# Substitutions in a minibinder against SMU_1296

The target was the GST C-terminal domain of the uncharacterized GST-like protein SMU_1296 from Streptococcus mutans serotype c.

Target sequence: DWAQRTEVLNWLFWQMGAAPFVGGGFGHFFSYAPEKLEYPINRFTMETKRQLDLLNKELANKPYIAGEDYTIADIAIWSWYGRLAQDALYEGAYKFLALGTYQHLLDWTERIAQRPAVKRALEVDYKAIK

Starting minibinder: SDDDEIINGFTAKEIRELIPRVNDVAEKMAKMIMGIDDDDDDGLTDGQREPLRVIRFPFLIMRIDAEDLINQ

A model of the two together, with the target as the first chain:
């Protein structure tokens, strides 16, 4: 019980520190910066790929990131990294980051994508999001 | 409904409180890296708004999926 709670919190804290380098760092310089600057793109790409590799290795022996059960750790991580793995976060990023090489991450991504709640969330009007 | 229900070591109340805080931290850091520094979006162009929608869509997914987990 305490061990499971601690594992979930550890991954939540990891996500809080990791995701902004994807959403703010990689996404900004790769997709939205007015000028494509090689150095910052490469820096945030390497950090993003380090994160993807870590997740992929963790998921090699577990169905979910904190263990056998689907938890809020999966929810938090999937909303960013699952969307990245679906080629649905930044145009061109799936190919650029070689997402296809992270097979355990892809399998996990697909399992979660089949959840009815996730399917419902993805049907929300994207343009209504402020 | 059952705020005291334990789900993977957390109460429903704890989950409902944690998800917005996780999202708030991620948004603040991402905005800082992107150079967007205000708490309201009134002055943003459509081109500036799209990056914010991209990071805010995950927040919506998290809230919907977390409520489903609580209500299983």

All structures and outcomes here are computed predictions, and none has been measured in an experiment.

1. Carrying I15N, the modelled complex appeared less stable than that of the starting design, which remained the incumbent. Ile15, in the binder's first helix, lay against target Ile72. Asparagine kept that contact, but probably made a poor partner because an aliphatic side chain offers its amide no hydrogen bonds.

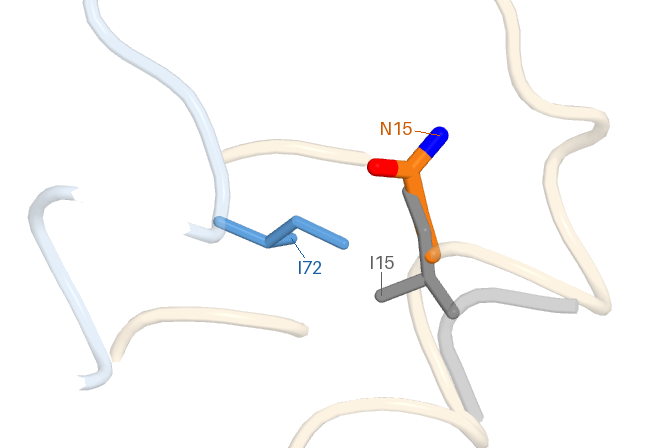
I15N beside target Ile72, with the old side chain gray, the new one orange and the target blue. Here and below, any dashes link polar atoms that lie close in one sampled model; the discussion ignores those that don't recur across predictions.

2. The predicted effect of L60V was stronger binding, and this mutant became the incumbent. In the binder's second helix, Leu60 had touched target Val124, whereas valine met both Val124 and Ile129. The shorter, branched side chain may have fitted these hydrophobic loop residues more snugly.

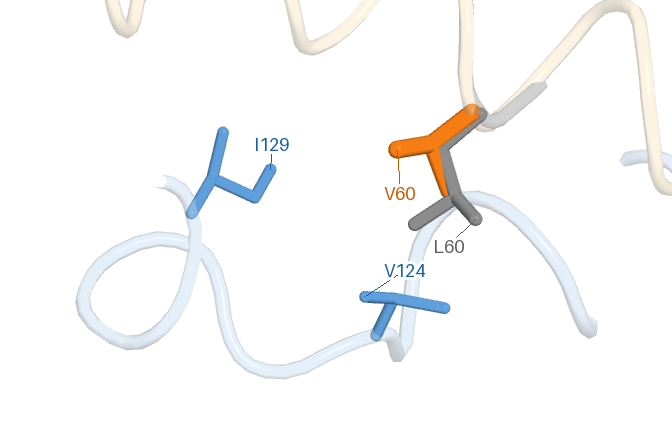
L60V with target Val124 and Ile129.

3. The N8D mutant was assessed next, and its computed binding was on par with the incumbent's, so Asn8 stayed. Either residue in this binder loop rested on target Thr71. Aspartate also brought a negative charge near target Asp69, at no evident net cost.

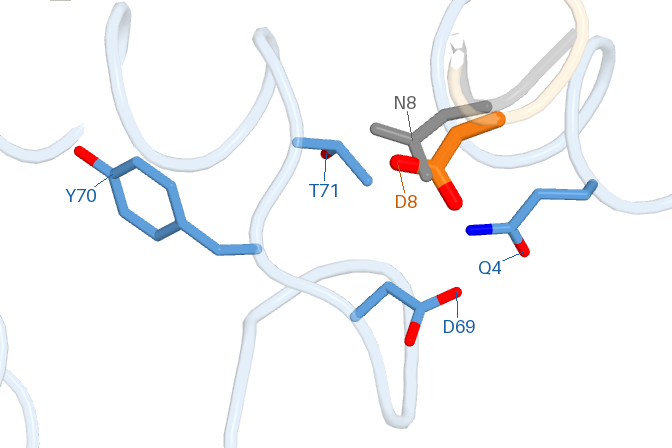
N8D among target Gln4, Asp69, Tyr70 and Thr71.

4. With I33S, the predicted complex looked about as stable as the incumbent's, and the substitution was not kept. Ile33 in the first helix had covered target Pro20 and Gly24. Serine instead hydrogen-bonded to the Gly24 backbone and, through its own backbone, to target His28, while binder Met34 lost its contacts there. New polar bonds may have offset the lost packing.

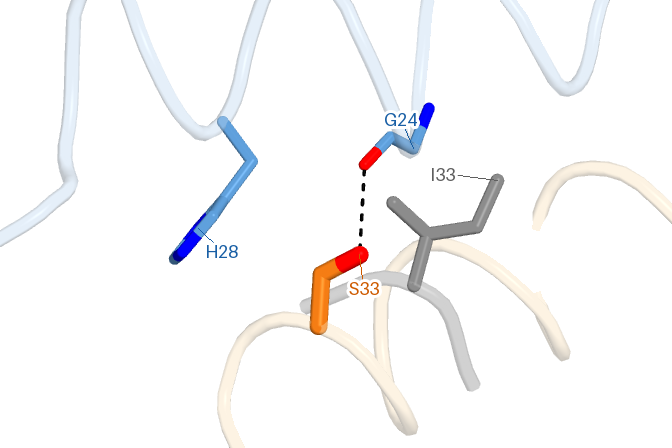
I33S near target Gly24 and His28, with the old binder laid onto the new pose.

5. F57D was expected to weaken binding and was dropped. Phe57 in the second helix had spanned target Leu122, Tyr126 and Ile129, but aspartate reached only Tyr126, from which binder Glu50 and Arg53 disengaged. A small charged group presumably could not replace a ring on this hydrophobic patch.

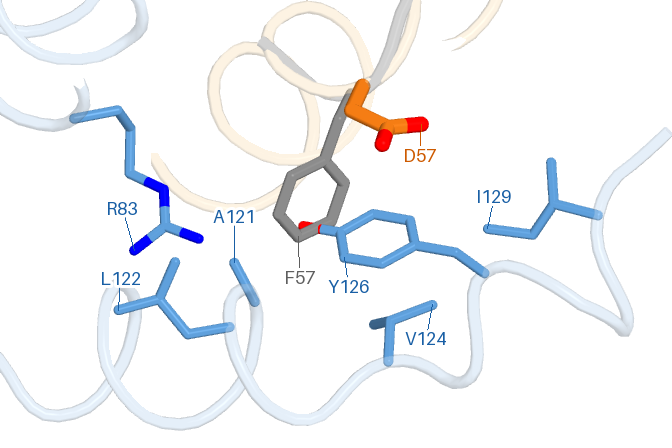
F57D and the surrounding target residues, including Leu122, Tyr126 and Ile129.

6. For the L69F mutant, predicted binding roughly matched the incumbent's, and leucine was retained. Near the end of the second helix, phenylalanine kept target Ile75 and traded Thr71 for Tyr70 and Ile72. Binder Asp68 lost its salt bridge to target Arg115, possibly cancelling any benefit of the larger ring.

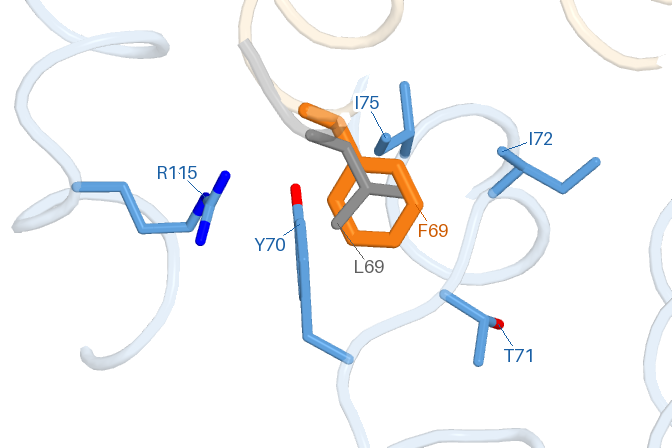
L69F with target Tyr70, Thr71, Ile72, Ile75 and Arg115.

7. Carrying A66L, the modelled complex appeared less stable than the incumbent's, so alanine stayed. Ala66 in the second helix had only grazed target Ile75, while leucine pressed against Ile72 and Ile75. These added contacts did not explain the decline, although crowding was one possibility.

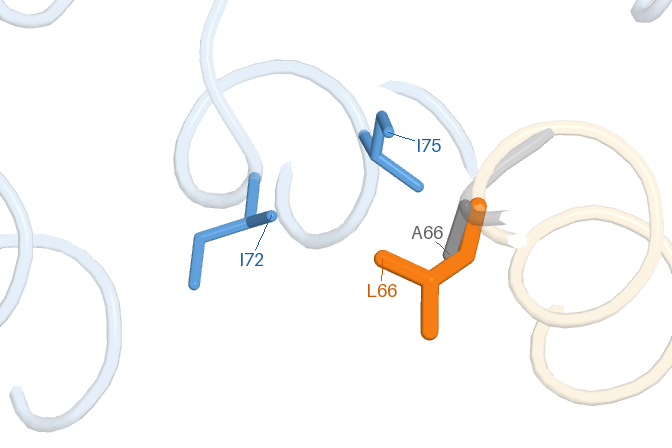
A66L facing target Ile72 and Ile75.

8. The computed effect of R49E was weaker binding, and the incumbent stood. Arg49 in the second helix had merely brushed target Lys130, and glutamate made no lasting target contact. Direct contacts thus explained little; the charge reversal may have acted at longer range or within the binder.

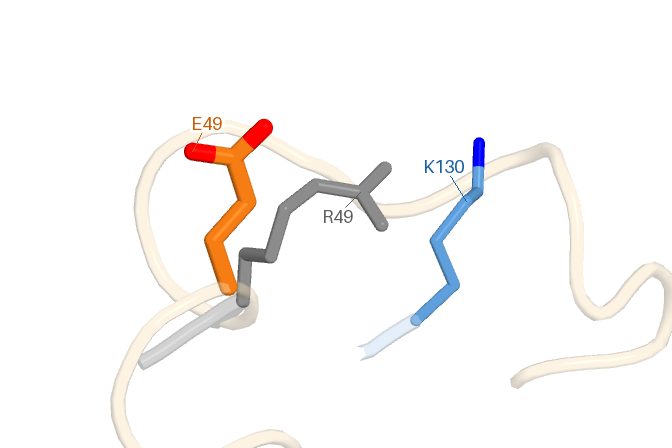
R49E near target Lys130.

9. When N8S was assessed, its predicted binding was level with the incumbent's, and it was set aside. Serine leaned on target Thr71 as asparagine and aspartate had, suggesting that this loop position accepted various small polar residues.

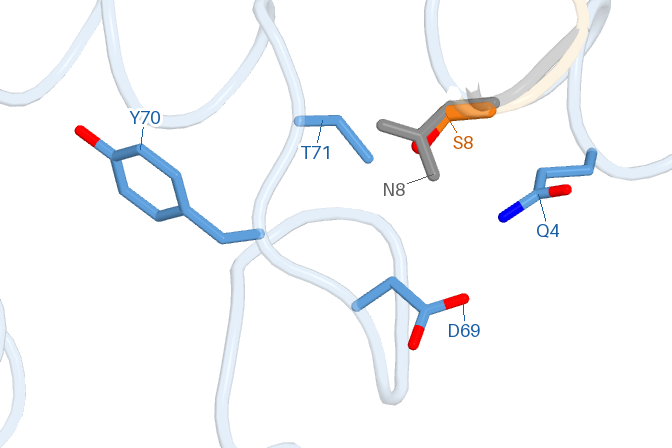
N8S with target Gln4, Asp69, Tyr70 and Thr71.

10. With R56D, the computed complex looked far less stable than the incumbent's, and the mutant was discarded. Arg56 in the second helix had lain along target Lys130 and hydrogen-bonded to its backbone. Aspartate formed a salt bridge with that lysine, but the backbone bond vanished, as did binder Arg53's hold on target Ile129. The new charge pair apparently could not replace this grip on the target's tail.

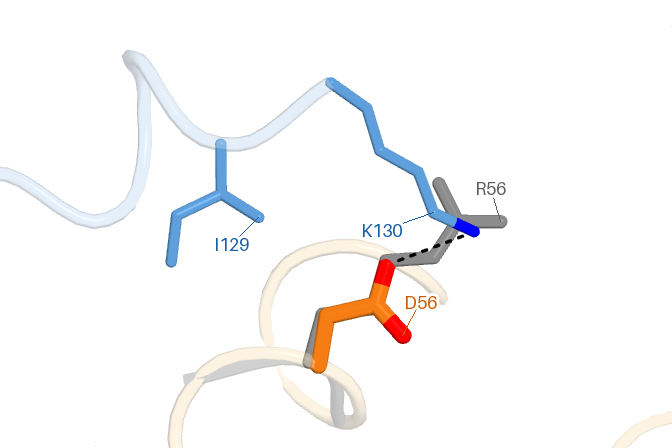
R56D beside target Ile129 and Lys130.

11. G9E was predicted to make binding neither stronger nor weaker, so the loop kept its glycine. Glutamate preserved the backbone hydrogen bond to target Arg5, touched Asp1, Gln4 and Arg5, and bonded to the Asp1 backbone. Repulsion from the Asp1 side chain may have balanced those gains.

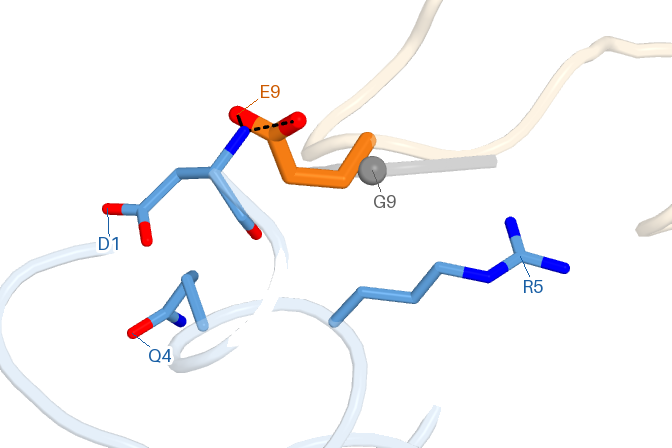
G9E with target Asp1, Gln4 and Arg5.

12. For the R53D mutant, modelled binding was weaker than the incumbent's, and arginine stayed. Arg53 in the second helix had contacted target Tyr126 and Ile129 and hydrogen-bonded to the latter's backbone. Aspartate removed a positive charge near target Lys127 but scarcely reached the target, and binder Glu50 lost its bond to Tyr126. Reach seemed to matter more than relief of repulsion.

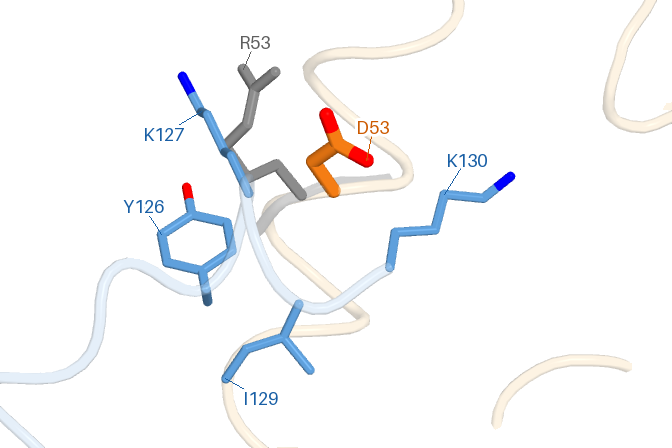
R53D alongside target Tyr126, Lys127, Ile129 and Lys130.

13. Carrying F10L, the predicted complex appeared more stable than the incumbent's, making L60V+F10L the new incumbent. In the binder loop, leucine kept phenylalanine's contacts with target Val8 and Leu9 but gave up Arg5. Binder Leu18 now met target Leu12 and Phe13, so the smaller residue may have let the first helix settle better.

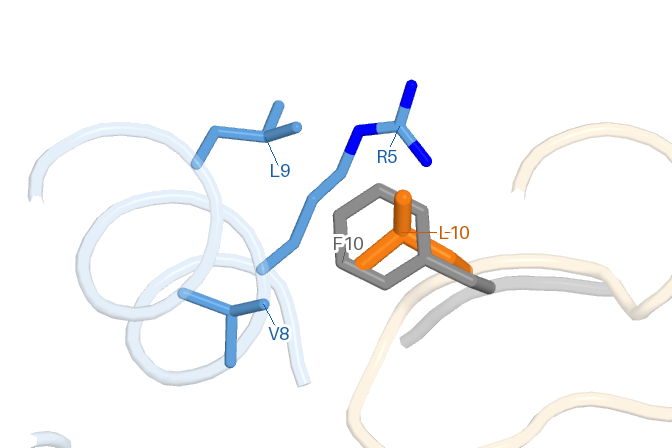
F10L against target Arg5, Val8 and Leu9.

14. M29L left expected binding essentially unchanged and was not adopted. Methionine and leucine at this first-helix position both sat on target Pro20, which seemed to accept either hydrophobic shape.

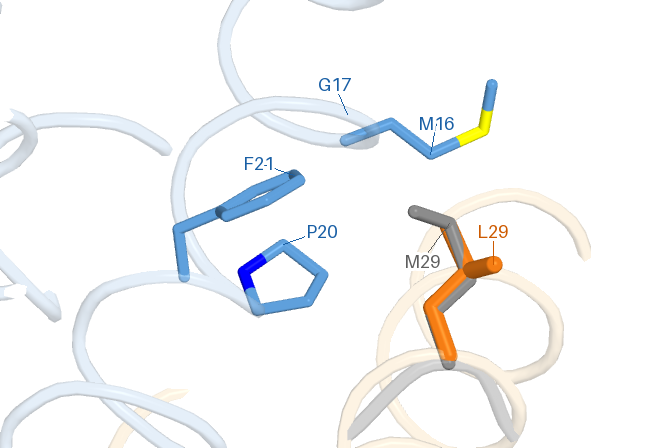
M29L with target Met16, Gly17, Pro20 and Phe21.

15. The P58A mutant had computed binding comparable to the incumbent's, and proline remained. Both residues nestled against target Ser79 and Trp80. Alanine usually suits a helix better, but brought no clear advantage at this point in the second helix.

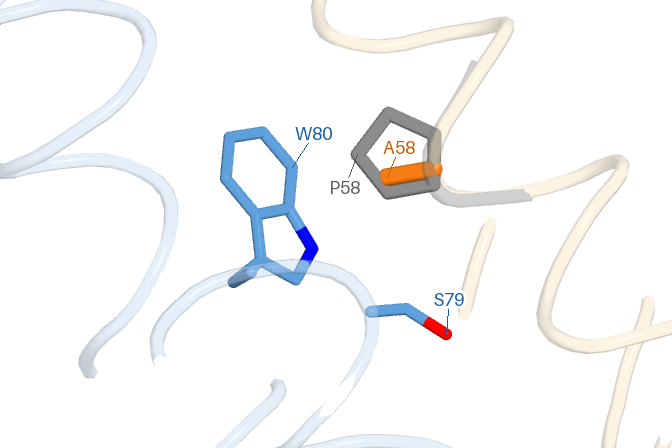
P58A next to target Ser79 and Trp80.

16. With P51N, the modelled complex appeared more stable than the incumbent's, and the substitution was carried forward. Pro51, early in the second helix, had touched target Tyr32. Asparagine kept that contact, reached target Tyr90, and hydrogen-bonded to both Tyr90 and the target's Gly23 backbone. Adding polar bonds while retaining the local packing probably accounted for the gain.

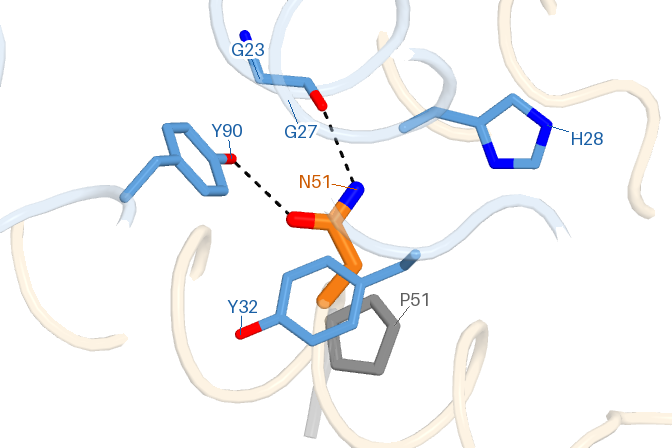
P51N among target Gly23, Gly27, His28, Tyr32 and Tyr90.

The best design overall was F10L+P51N+L60V. It ranked far above the start in predicted binding, and its interface was modelled with confidence.

Final sequence: SDDDEIINGLTAKEIRELIPRVNDVAEKMAKMIMGIDDDDDDGLTDGQRENLRVIRFPFVIMRIDAEDLINQ

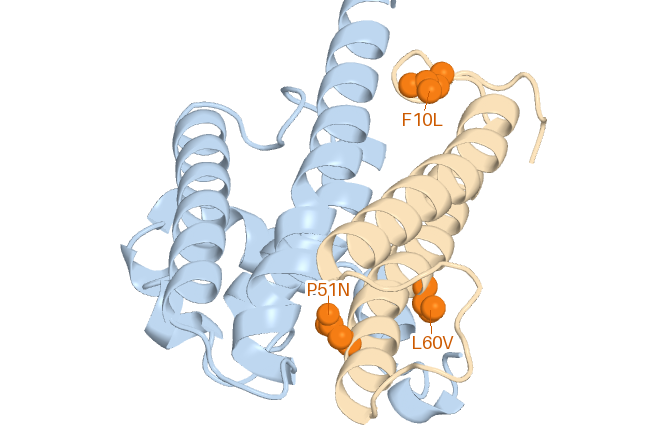
The final complex, with the target pale blue, the binder pale orange and the side chains changed by F10L+P51N+L60V as orange spheres.

Against this target, the predictions favored a well-fitted hydrophobic face. On the binder, that meant Leu10 against target Val8 and Leu9, Ile15 against Ile72, and aromatic Phe57 with compact Val60 against the stretch from Leu122 to Ile129. They also favored particular polar groups: binder Asn51 bonding to target Gly23 and Tyr90, and long arginines at 53 and especially 56 along the target's tail. Binder Ile61, Met62, Asp65 and Asp68 supplied further packing and salt bridges, but were never varied.

Binder positions 8, 9, 29, 33, 58 and 69 tolerated the substitutions tried without improving, even when contacts were added. The predictions argued against polar asparagine at 15, bulky leucine at 66, and acidic residues at 49, 53, 57 and above all 56.